Student: The target is energy transducer TonB from Sphingorhabdus, with this sequence: MAMKPILYTGICAAMLCAAPCSASSAEGSGVASSVEAITADYPVRALREGRQGTVIVQVTVAPDGRPKSCLVSSSSGHADLDRAACTSAMRAGGFPPISAQAGERHYLRKAEFRIEE
The starting antibody Fv, VH then VL, each numbered sequentially along its chain: VH: EVQLQESGPSLVKPSQTLSLTCSVTGDTRGIKIWSWIRKFPGNKLEYMGYITSGGKTEYHPSLKSRISITRDTSKNQHYLQLSSVTTEDTATYYCANFSGDYWGEGTLVTVSA VL: DIVLTQSPATLSVTPGDSVSLSCRASQSVDDDLHWYQQKSHESPRLLIKYASTLLSGIPSRFSGSGSGTDFTLSINSVETEDFGMYFCQQAKGPISTFGGGTKLEIK

The predicted pose of the binder on its target:
């Protein structure tokens, strides 16, 4: 499989160090190629304290589509937001059944916690 | 510092809509959620609801059919409307920020025929 | 609804006495319990957040303790400016509730 650095518009694209950084695609069996956004329930204490951030979580899903576990892949820096992202991702669904021969699947989900101005 | 001030009528007749304004002055950086609270005769406090700067609201379930909280960010104001009032809505009404660090002075609203 | 029960309803004391005010929740609110003072003709003033964190500018004679369902506000050596109403507030959910208050009055 030919791997080419993925160029990002307006960044180090002109530099020889245009290595695929935060937007690199993983190619391979069992890995999702993009990050789907979800809507998460904003924890009340986080709202009260003004905590904001973006969380990326990895949900491990059985072949029948049942979510089994959740790991924080990229933290917001706030434990309550990170927990809310995993809880919401586990409840949200969107994990269709697949062939039992494919085994477990890993899905990335992004939750954005922002109090808009 | 931040200052909040309630304004509106002090007397409202039953079945009418109570309308109040909260005016906010001072340094509001980092304050994005605004609340309405009322205190009944007999010192019972009730949290009525909040609005975020983005316009999202949450209301006390018992008021949900009658309450509206809105805002005008260009004026640094937010508003309370409570429809179909009865004498049981007689209270001192306060605006505050969500965390409760800043409160207005309160305004007494009497609902009477 | 989470009900907060404050006791006693009225506490009559002489300046210099030390007192404790109770707030009991009908179910656990963890540490999302806050204490306010309200004097006659004034707005509520936040004294303590998250059960035990004293706000800046509040005298050190005030303190809070507890977690879960049982909470206490303590005033060591009451001063004349301390008389008034005291309310607890739980803020675990988006819509908070308040206790019925304790009136601290001069004996």
């Amino acid at each position: 499989m030919a791997m080419k650095p993925i160029l990002y518009t307006g960044i180090c694209a002109a530099m020889l160090c245009a290595a695929p950084c935060s937007a690199s695609s993983a190619e391979g069996s069992g890995v999702a190629s993009s990050v789907e956004a979800i809507t998460a329930d904003y924890p009340v204490r986080a709202l009260r304290e003004g905590r904001q951030g973006t969380v990326i979580v990895q949900v491990t899903v059985a072949p029948d589509g049942r979510p089994k576990s959740c790991l924080v892949s990229s933290s917001s820096g706030h434990a309550d937001l990170d927990r809310a992202a995993c809880t919401s991702a586990m409840r949200a669904g969107g994990f269709p059944p697949i062939s039992a021969q494919a085994g477990e699947r890993h899905y990335l989900r992004k939750a954005e916690f922002r109090i808009e101005e | 510092e931040v200052q909040l001030q309630e304004s509106g009528p002090s007397l409202v007749k039953p079945s009418q809509t109570l309308s109040l304004t909260c005016s906010v002055t001072g340094d509001t950086r980092g304050i994005k959620i605004w609340s309405w609270i009322r205190k009944f005769p007999g010192n019972k406090l009730e949290y009525m609801g909040y609005i975020t700067s983005g316009g999202k609201t949450e209301y006390h379930p018992s008021l949900k059919s009658r309450i509206s909280i809105t805002r005008d960010t260009s004026k640094n104001q937010h508003y309370l409307q409570l429809s179909s009032v009865t004498t049981e809505d007689t209270a001192t009404y306060y605006c505050a920020n969500f965390s409760g660090d800043y409160w207005g002075e309160g305004t007494l609203v009497t609902v009477s025929a | 609804d989470i009900v907060l029960t404050q006791s006693p309803a009225t506490l009559s004391v002489t300046p210099g006495d030390s007192v404790s005010l109770s707030c009991r929740a009908s179910q656990s609110v963890d540490d999302d319990l806050h204490w306010y003072q309200q004097k006659s003709h004034e707005s509520p003033r936040l004294l303590i957040k998250y059960a035990s964190t004293l706000l800046s500018g509040i005298p050190s004679r005030f303190s809070g303790s507890g977690s879960g369902t049982d909470f206490t506000l303590s005033i060591n050596s009451v001063e004349t400016e301390d008389f008034g109403m005291y309310f607890c507030q739980q803020a675990k959910g988006p819509i908070s509730t308040f206790g019925g208050g304790t009136k601290l009055e001069i004996k």
Every structure and effect discussed here was calculated from modelled interfaces; none was measured in an experiment.

The first mutant changes VH isoleucine 33 to valine, in CDR-H1, and VH phenylalanine 98 to tyrosine, in CDR-H3. Ile33 packs against TonB Leu47. Phe98 covers TonB Val44, Leu47 and Arg48, and its backbone hydrogen-bonds to Arg48. What happens?

Tutor: The pair is predicted to stabilize the complex, so both edits enter the working design. Val33 stays on Leu47, while Tyr98 keeps Leu47, Arg48 and the backbone hydrogen bond but leaves Val44. Nearby, VH Tyr50 now packs on Leu47, VH Thr52 reaches TonB Ile115, and the backbone of VH Gly54 pairs with that of Ile115. VH Lys32 loses its hydrogen bond to Ile115. The added contacts probably help, but neither edit can be credited alone.

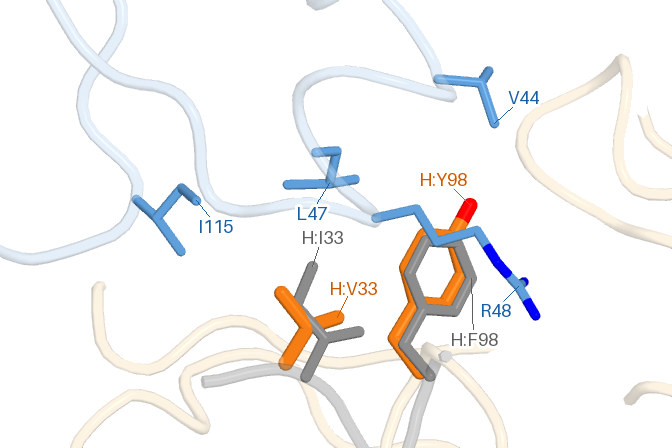
VH phenylalanine 98 to tyrosine and isoleucine 33 to valine, near TonB Val44, Leu47, Arg48 and Ile115; old side chains are gray, new ones orange and target residues blue. Dashes in these pictures mark polar contacts in a single prediction; a bond that most other predictions lack is treated as absent in the text.

Student: Next, VH serine 53 to proline in CDR-H2, with VL histidine 34 to serine in CDR-L1. Ser53 only grazes TonB Ile115 and Glu116; His34 rests on Arg48.

Tutor: This mutant is predicted to destabilize the complex, and the working design stays as it was. Pro53 does pack on Ile115 and Glu116, but Thr52 loses Ile115 and Gly54 loses its backbone pairing. VL Ser34 has no lasting contact, though the backbone of VL Ala91 gains a hydrogen bond to Arg48. Proline's rigidity may disturb the loop, but the serine edit could share the blame.

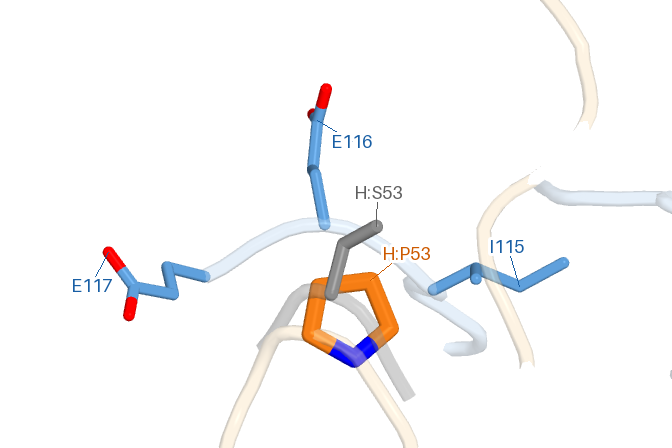
VH serine 53 to proline, near TonB Ile115, Glu116 and Glu117.

Student: Now VH threonine 52 to phenylalanine and VL aspartate 32 to asparagine. Thr52 packs on TonB Ile115, and Asp32 forms a salt bridge with TonB Arg45. Does a larger ring help?

Tutor: Not according to the model, which expects a less stable complex; neither edit is kept. The binder shifts. Phe52 lands on Leu47 and Arg48, Tyr50 leaves Leu47, Val33 moves from Leu47 to Arg48, and Gly54 loses its backbone pairing. Lys32 gains a salt bridge with TonB Glu117 and touches Gly50. Asn32 still hydrogen-bonds to Arg45, but without a charge. Phenylalanine's bulk may well drive the shift.

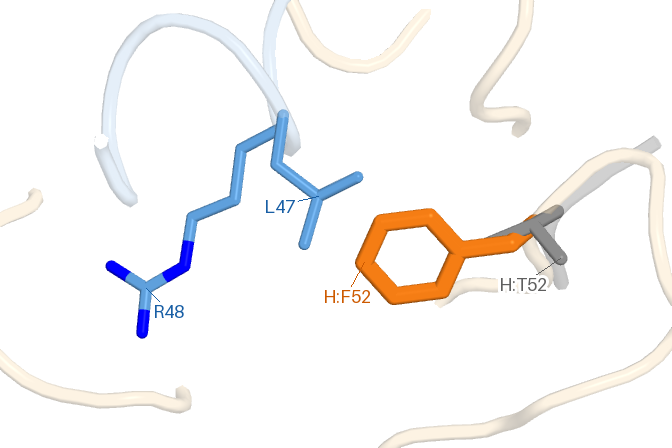
VH threonine 52 to phenylalanine, near TonB Leu47 and Arg48, with the old binder laid onto the new pose.

Student: The next mutant trims VH serine 99 to glycine in CDR-H3 and changes VL glycine 93 to asparagine in CDR-L3. Ser99 packs on TonB Arg48 and hydrogen-bonds to it through its backbone; Gly93 brushes Val44.

Tutor: Stability is predicted to be essentially unchanged, and the working design stands. Gly99 keeps the backbone hydrogen bond, which needs no side chain; that may be why the loss is tolerated. Asn93 still only brushes Val44.

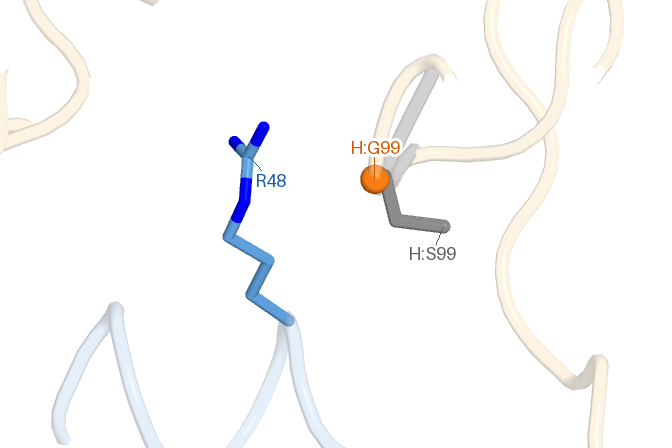
VH serine 99 to glycine, near TonB Arg48.

Student: What about VH tyrosine 50 to lysine, in CDR-H2, together with VL proline 94 to glutamine, in CDR-L3? Tyr50 packs on TonB Leu47 and Pro94 on Val44.

Tutor: Together they are predicted to destabilize the complex severely, so both are dropped. The model can no longer place the binder reliably, which leaves no new contacts to read. A charged lysine is a poor match for greasy Leu47, a plausible cause, but the glutamine edit isn't ruled out.

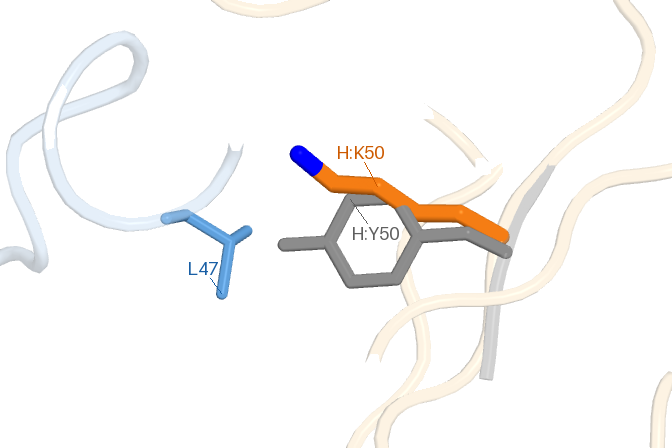
VH tyrosine 50 to lysine, near TonB Leu47, with the mutant laid onto the earlier design's pose.

Student: Consider VH valine 33 back to isoleucine, plus VH serine 53 to alanine. Val33 sits on TonB Leu47, and Ser53 grazes Ile115 and Glu116.

Tutor: The complex is predicted to lose stability, and Val33 and Ser53 remain. Yet Ile33 touches both Leu47 and Ile115, while Ala53 grazes Glu116 and Glu117. The contacts don't explain the loss; a longer contact list is no guarantee of a better design.

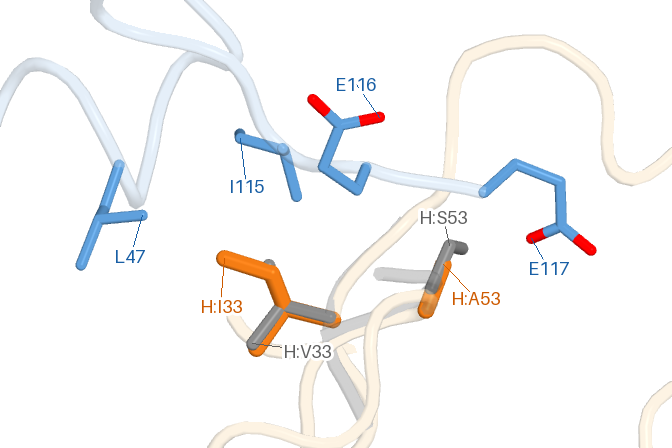
VH valine 33 to isoleucine and serine 53 to alanine, near TonB Leu47, Ile115, Glu116 and Glu117.

Student: Over to VL: lysine 49 to valine, in the framework, and tyrosine 50 to lysine, in CDR-L2. Lys49 lies loosely by TonB Glu49. Tyr50 packs on Arg45 and Glu49 and hydrogen-bonds to Glu49.

Tutor: A large predicted destabilization follows, with no trustworthy placement of the binder, and the working design is unchanged. Lysine at 50 would bring a positive charge close to Arg45, a likely source of repulsion. Losing Lys49 may contribute too.

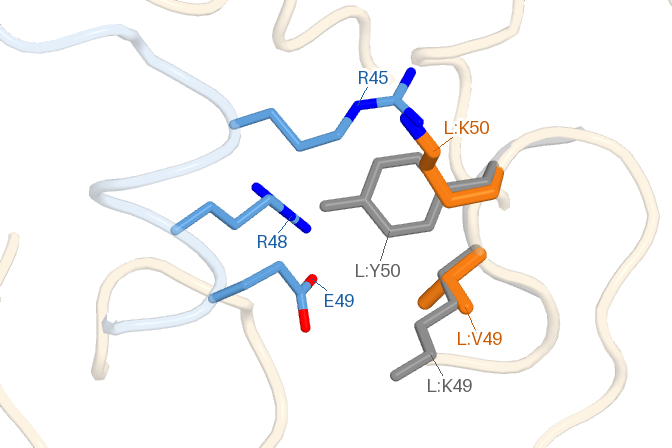
VL tyrosine 50 to lysine and lysine 49 to valine, near TonB Arg45, Arg48 and Glu49, with the mutant laid onto the earlier design's pose.

Student: Then VH lysine 32 to alanine and VH glycine 54 to methionine. Lys32 packs on TonB Ile115 and Glu116 and forms a salt bridge with Glu116; Gly54 pairs backbone to backbone with Ile115.

Tutor: Both are rejected: the mutant is predicted to destabilize the complex strongly, again without a dependable pose. Alanine is probably too short to cover what lysine covered. Methionine also adds bulk where glycine had none, and the two effects can't be separated.

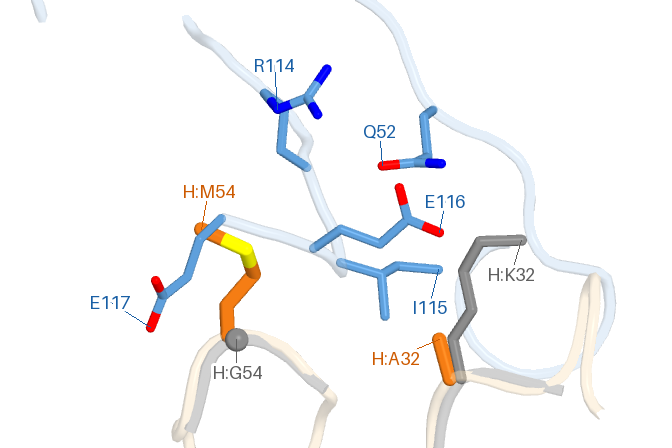
VH lysine 32 to alanine and glycine 54 to methionine, near TonB Gln52, Arg114, Ile115, Glu116 and Glu117, with the mutant laid onto the earlier design's pose.

Student: How about VH serine 53 to aspartate with VH tyrosine 98 to methionine? Ser53 grazes TonB Ile115 and Glu116. Tyr98 packs on Leu47 and Arg48, with its backbone hydrogen-bonded to Arg48.

Tutor: Here the prediction is a more stable complex, and Asp53 and Met98 join the working design. Met98 preserves all of Tyr98's contacts, and its flexible, greasy side chain plausibly suits Leu47. Asp53 now packs on Glu116, although two negative charges side by side offer no obvious benefit. The gain belongs to the pair.

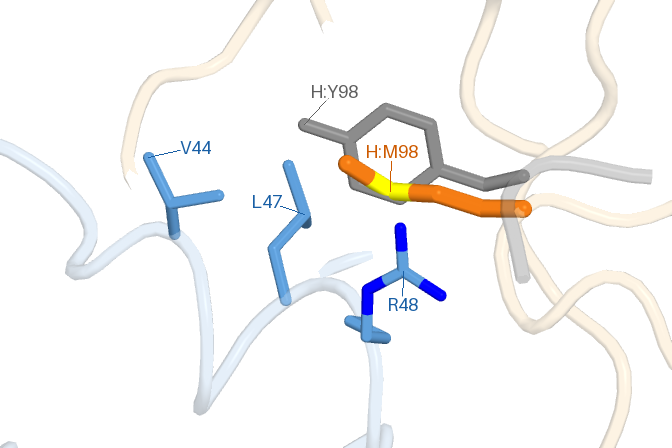
VH tyrosine 98 to methionine, near TonB Val44, Leu47 and Arg48.

Student: VH threonine 52 to leucine and VL aspartate 32 to tryptophan come next. Thr52 packs on TonB Ile115; Asp32 holds its salt bridge with Arg45.

Tutor: Stability is predicted to fall sharply, the binder can't be placed with confidence, and neither edit is kept. Tryptophan has no negative charge to offer Arg45, which probably matters, though leucine 52 may also do harm.

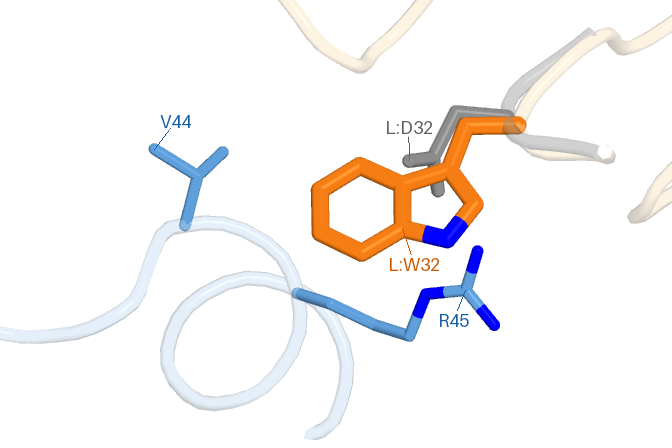
VL aspartate 32 to tryptophan, near TonB Val44 and Arg45, with the mutant laid onto the earlier design's pose.

Student: Would VH aspartate 53 to methionine, with VL lysine 92 to isoleucine in CDR-L3, matter? Asp53 packs on TonB Glu116, and Lys92 skims Val44.

Tutor: Hardly: the predicted stability stays about level, so the working design keeps Asp53 and Lys92. Met53 still packs on Glu116 and Ile92 still skims Val44. With the contacts so alike, charge at these two places seems to count for little, unless the two effects cancel.

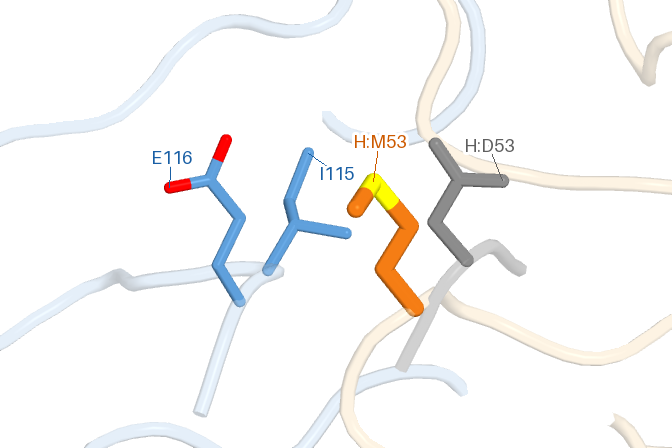
VH aspartate 53 to methionine, near TonB Ile115 and Glu116.

Student: Try VH lysine 32 to isoleucine and VL tyrosine 50 to asparagine. Lys32 packs on TonB Gln52, Ile115 and Glu116, with a salt bridge to Glu116. Tyr50 packs on Arg45 and Glu49 and hydrogen-bonds to Glu49.

Tutor: This mutant is predicted to destabilize the complex, and neither edit goes forward. Ile32 retains the packing but not the salt bridge. Asn50 retains the hydrogen bond but not the packing, while VL Ala91 gains contact with Arg48. Asparagine's smaller size, without an aromatic ring, likely costs something at VL 50; the share due to isoleucine is unknown.

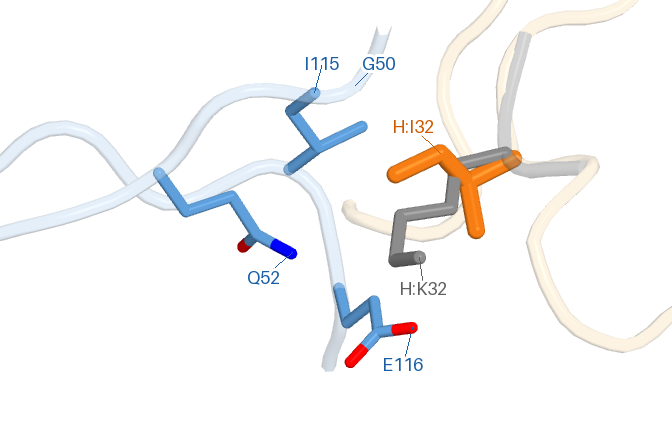
VH lysine 32 to isoleucine, near TonB Gly50, Gln52, Ile115 and Glu116.

Student: Now VH aspartate 53 to proline and VL aspartate 32 to leucine. Asp53 packs on TonB Glu116, and Asp32 bridges to Arg45.

Tutor: The predicted loss of stability is large, and no convincing pose emerges, so both aspartates stay. Leucine can't form a salt bridge with Arg45, a likely part of the problem. Proline at 53 has now appeared in two losing pairs, but never alone.

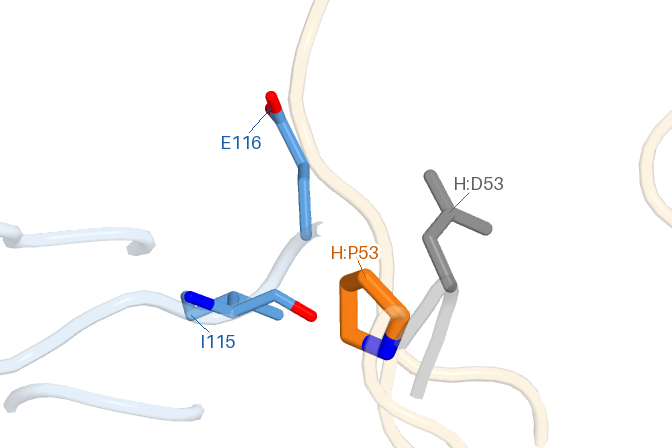
VH aspartate 53 to proline, near TonB Ile115 and Glu116, with the mutant laid onto the earlier design's pose.

Student: And VH methionine 98 to glutamate with VL tyrosine 50 to histidine? Met98 packs on TonB Leu47 and Arg48 and hydrogen-bonds to Arg48 through its backbone. Tyr50 packs on Arg45 and Glu49 and hydrogen-bonds to Glu49.

Tutor: Much less stable, by the prediction, with the binder's placement lost; Met98 and Tyr50 remain. Glutamate might attract Arg48, but its charge sits badly against Leu47, which may dominate. Histidine's contribution can't be isolated.

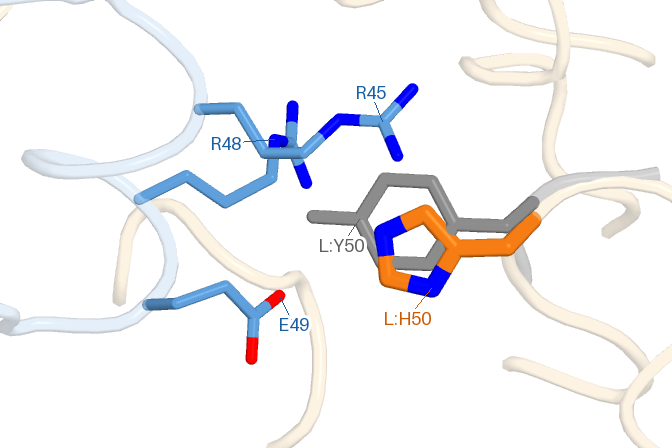
VL tyrosine 50 to histidine, near TonB Arg45, Arg48 and Glu49, with the mutant laid onto the earlier design's pose.

Student: The next pair is VH glycine 54 to glutamate and VH serine 99 to threonine. Gly54 pairs with the backbone of TonB Ile115; Ser99 now only grazes Arg48.

Tutor: A strong destabilization is predicted, and the working design holds. Glu54 packs on Glu116 and the backbone pairing disappears. Thr99, VL His34 and VL Ala91 all pack on Arg48, but VL Tyr50 loses its packing on Glu49. Like charges at Glu54 and Glu116 probably repel, with threonine's effect unresolved.

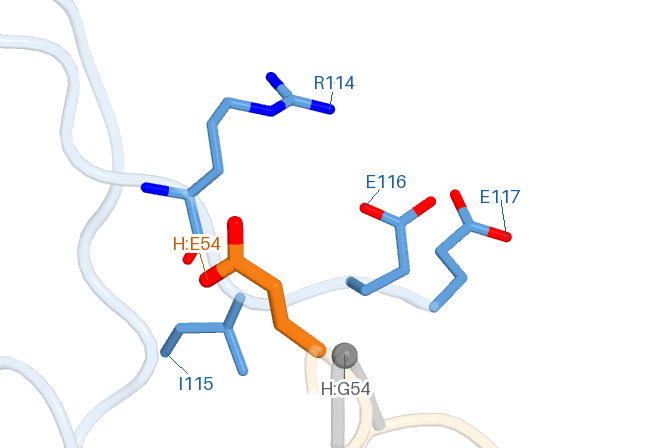
VH glycine 54 to glutamate, near TonB Arg114, Ile115, Glu116 and Glu117.

Student: What if VH tyrosine 50 becomes glutamate and VL aspartate 32 becomes tyrosine? Tyr50 packs on TonB Leu47, and Asp32 pairs with Arg45.

Tutor: The model predicts a far less stable complex in a different pose, and both edits are discarded. Glu50 packs on Val44 and Arg48 and forms a salt bridge with Arg48, while the Tyr32 side chain hydrogen-bonds to the backbone of TonB Ala79. Losing the negative charge that held Arg45 may help unseat the binder, but either edit could be responsible.

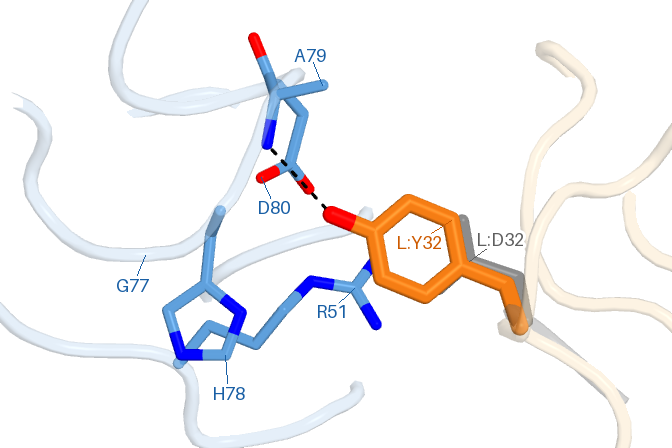
VL aspartate 32 to tyrosine, near TonB Arg51, Gly77, His78, Ala79 and Asp80, with the old binder laid onto the new pose.

Student: Next, VH serine 99 to aspartate and VL tyrosine 50 to isoleucine. Ser99 grazes TonB Arg48; Tyr50 packs on Arg45 and Glu49, with a hydrogen bond to Glu49.

Tutor: Once more the complex is predicted to be heavily destabilized, without a reliable pose, and nothing is carried forward. Isoleucine's side chain can't hydrogen-bond to Glu49, a probable cost. Aspartate 99 might have been expected to suit Arg48, but its own effect is hidden.

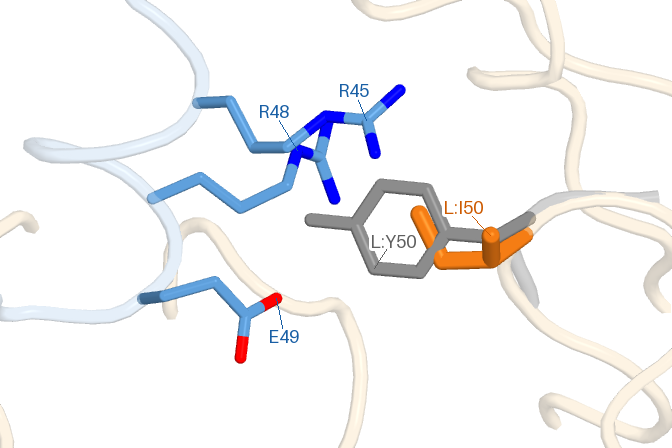
VL tyrosine 50 to isoleucine, near TonB Arg45, Arg48 and Glu49, with the mutant laid onto the earlier design's pose.

Student: Consider VH lysine 32 to leucine and VL proline 94 to tyrosine. Lys32 packs on TonB Gln52, Ile115 and Glu116 and bridges to Glu116; Pro94 packs on Val44.

Tutor: This mutant is predicted to stabilize the complex, and both edits are adopted. Leu32 keeps the packing without the salt bridge. Tyr94 packs on Val44 and Leu47, and its side chain hydrogen-bonds to the backbone of TonB Tyr42. VL His34 and Gln89 also gain hydrogen bonds to Arg48. Tyrosine's larger, partly polar ring probably helps, but leucine may share the credit.

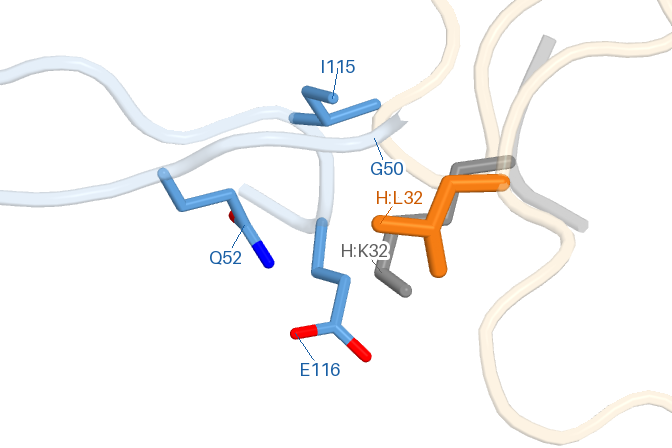
VH lysine 32 to leucine, near TonB Gly50, Gln52, Ile115 and Glu116.

Student: Which design ends up best, and what does this target want from a binder?

Tutor: The last mutant is the best, predicted to be far more stable than the start, with moderate confidence in its interface. It carries VH Leu32, Val33, Asp53 and Met98, and VL Tyr94. Final sequences: VH: EVQLQESGPSLVKPSQTLSLTCSVTGDTRGILVWSWIRKFPGNKLEYMGYITDGGKTEYHPSLKSRISITRDTSKNQHYLQLSSVTTEDTATYYCANMSGDYWGEGTLVTVSA VL: DIVLTQSPATLSVTPGDSVSLSCRASQSVDDDLHWYQQKSHESPRLLIKYASTLLSGIPSRFSGSGSGTDFTLSINSVETEDFGMYFCQQAKGYISTFGGGTKLEIK

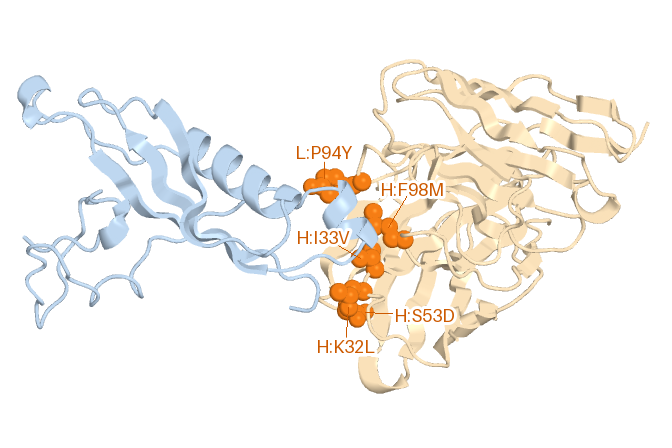
The whole final complex, with TonB pale blue, the binder pale orange and the side chains that differ from the start as orange spheres.

Tutor: The predictions favor a negative charge facing TonB Arg45. VL Asp32 supplies it, and all four replacements there lose; VL Asp31 also pairs with Arg45 but was never varied. They favor tyrosine at VL 50, against Arg45 and Glu49, where lysine, asparagine, histidine and isoleucine all lose.

Around Leu47 they favor uncharged side chains: Val33, Tyr50 and Met98 in VH, with VL Tyr94 reaching Leu47 and Val44. Lysine or glutamate at VH 50, and glutamate at VH 98, belong to strongly losing pairs. Near Ile115, VH 32 seems to want length more than charge, VH 52 a modest threonine, and VH 54 a glycine that leaves the backbone pairing free.

VH 53 looks more forgiving, though proline is best avoided. Nearly all of this comes from paired edits, so each lesson is a lead to test singly, not a settled rule.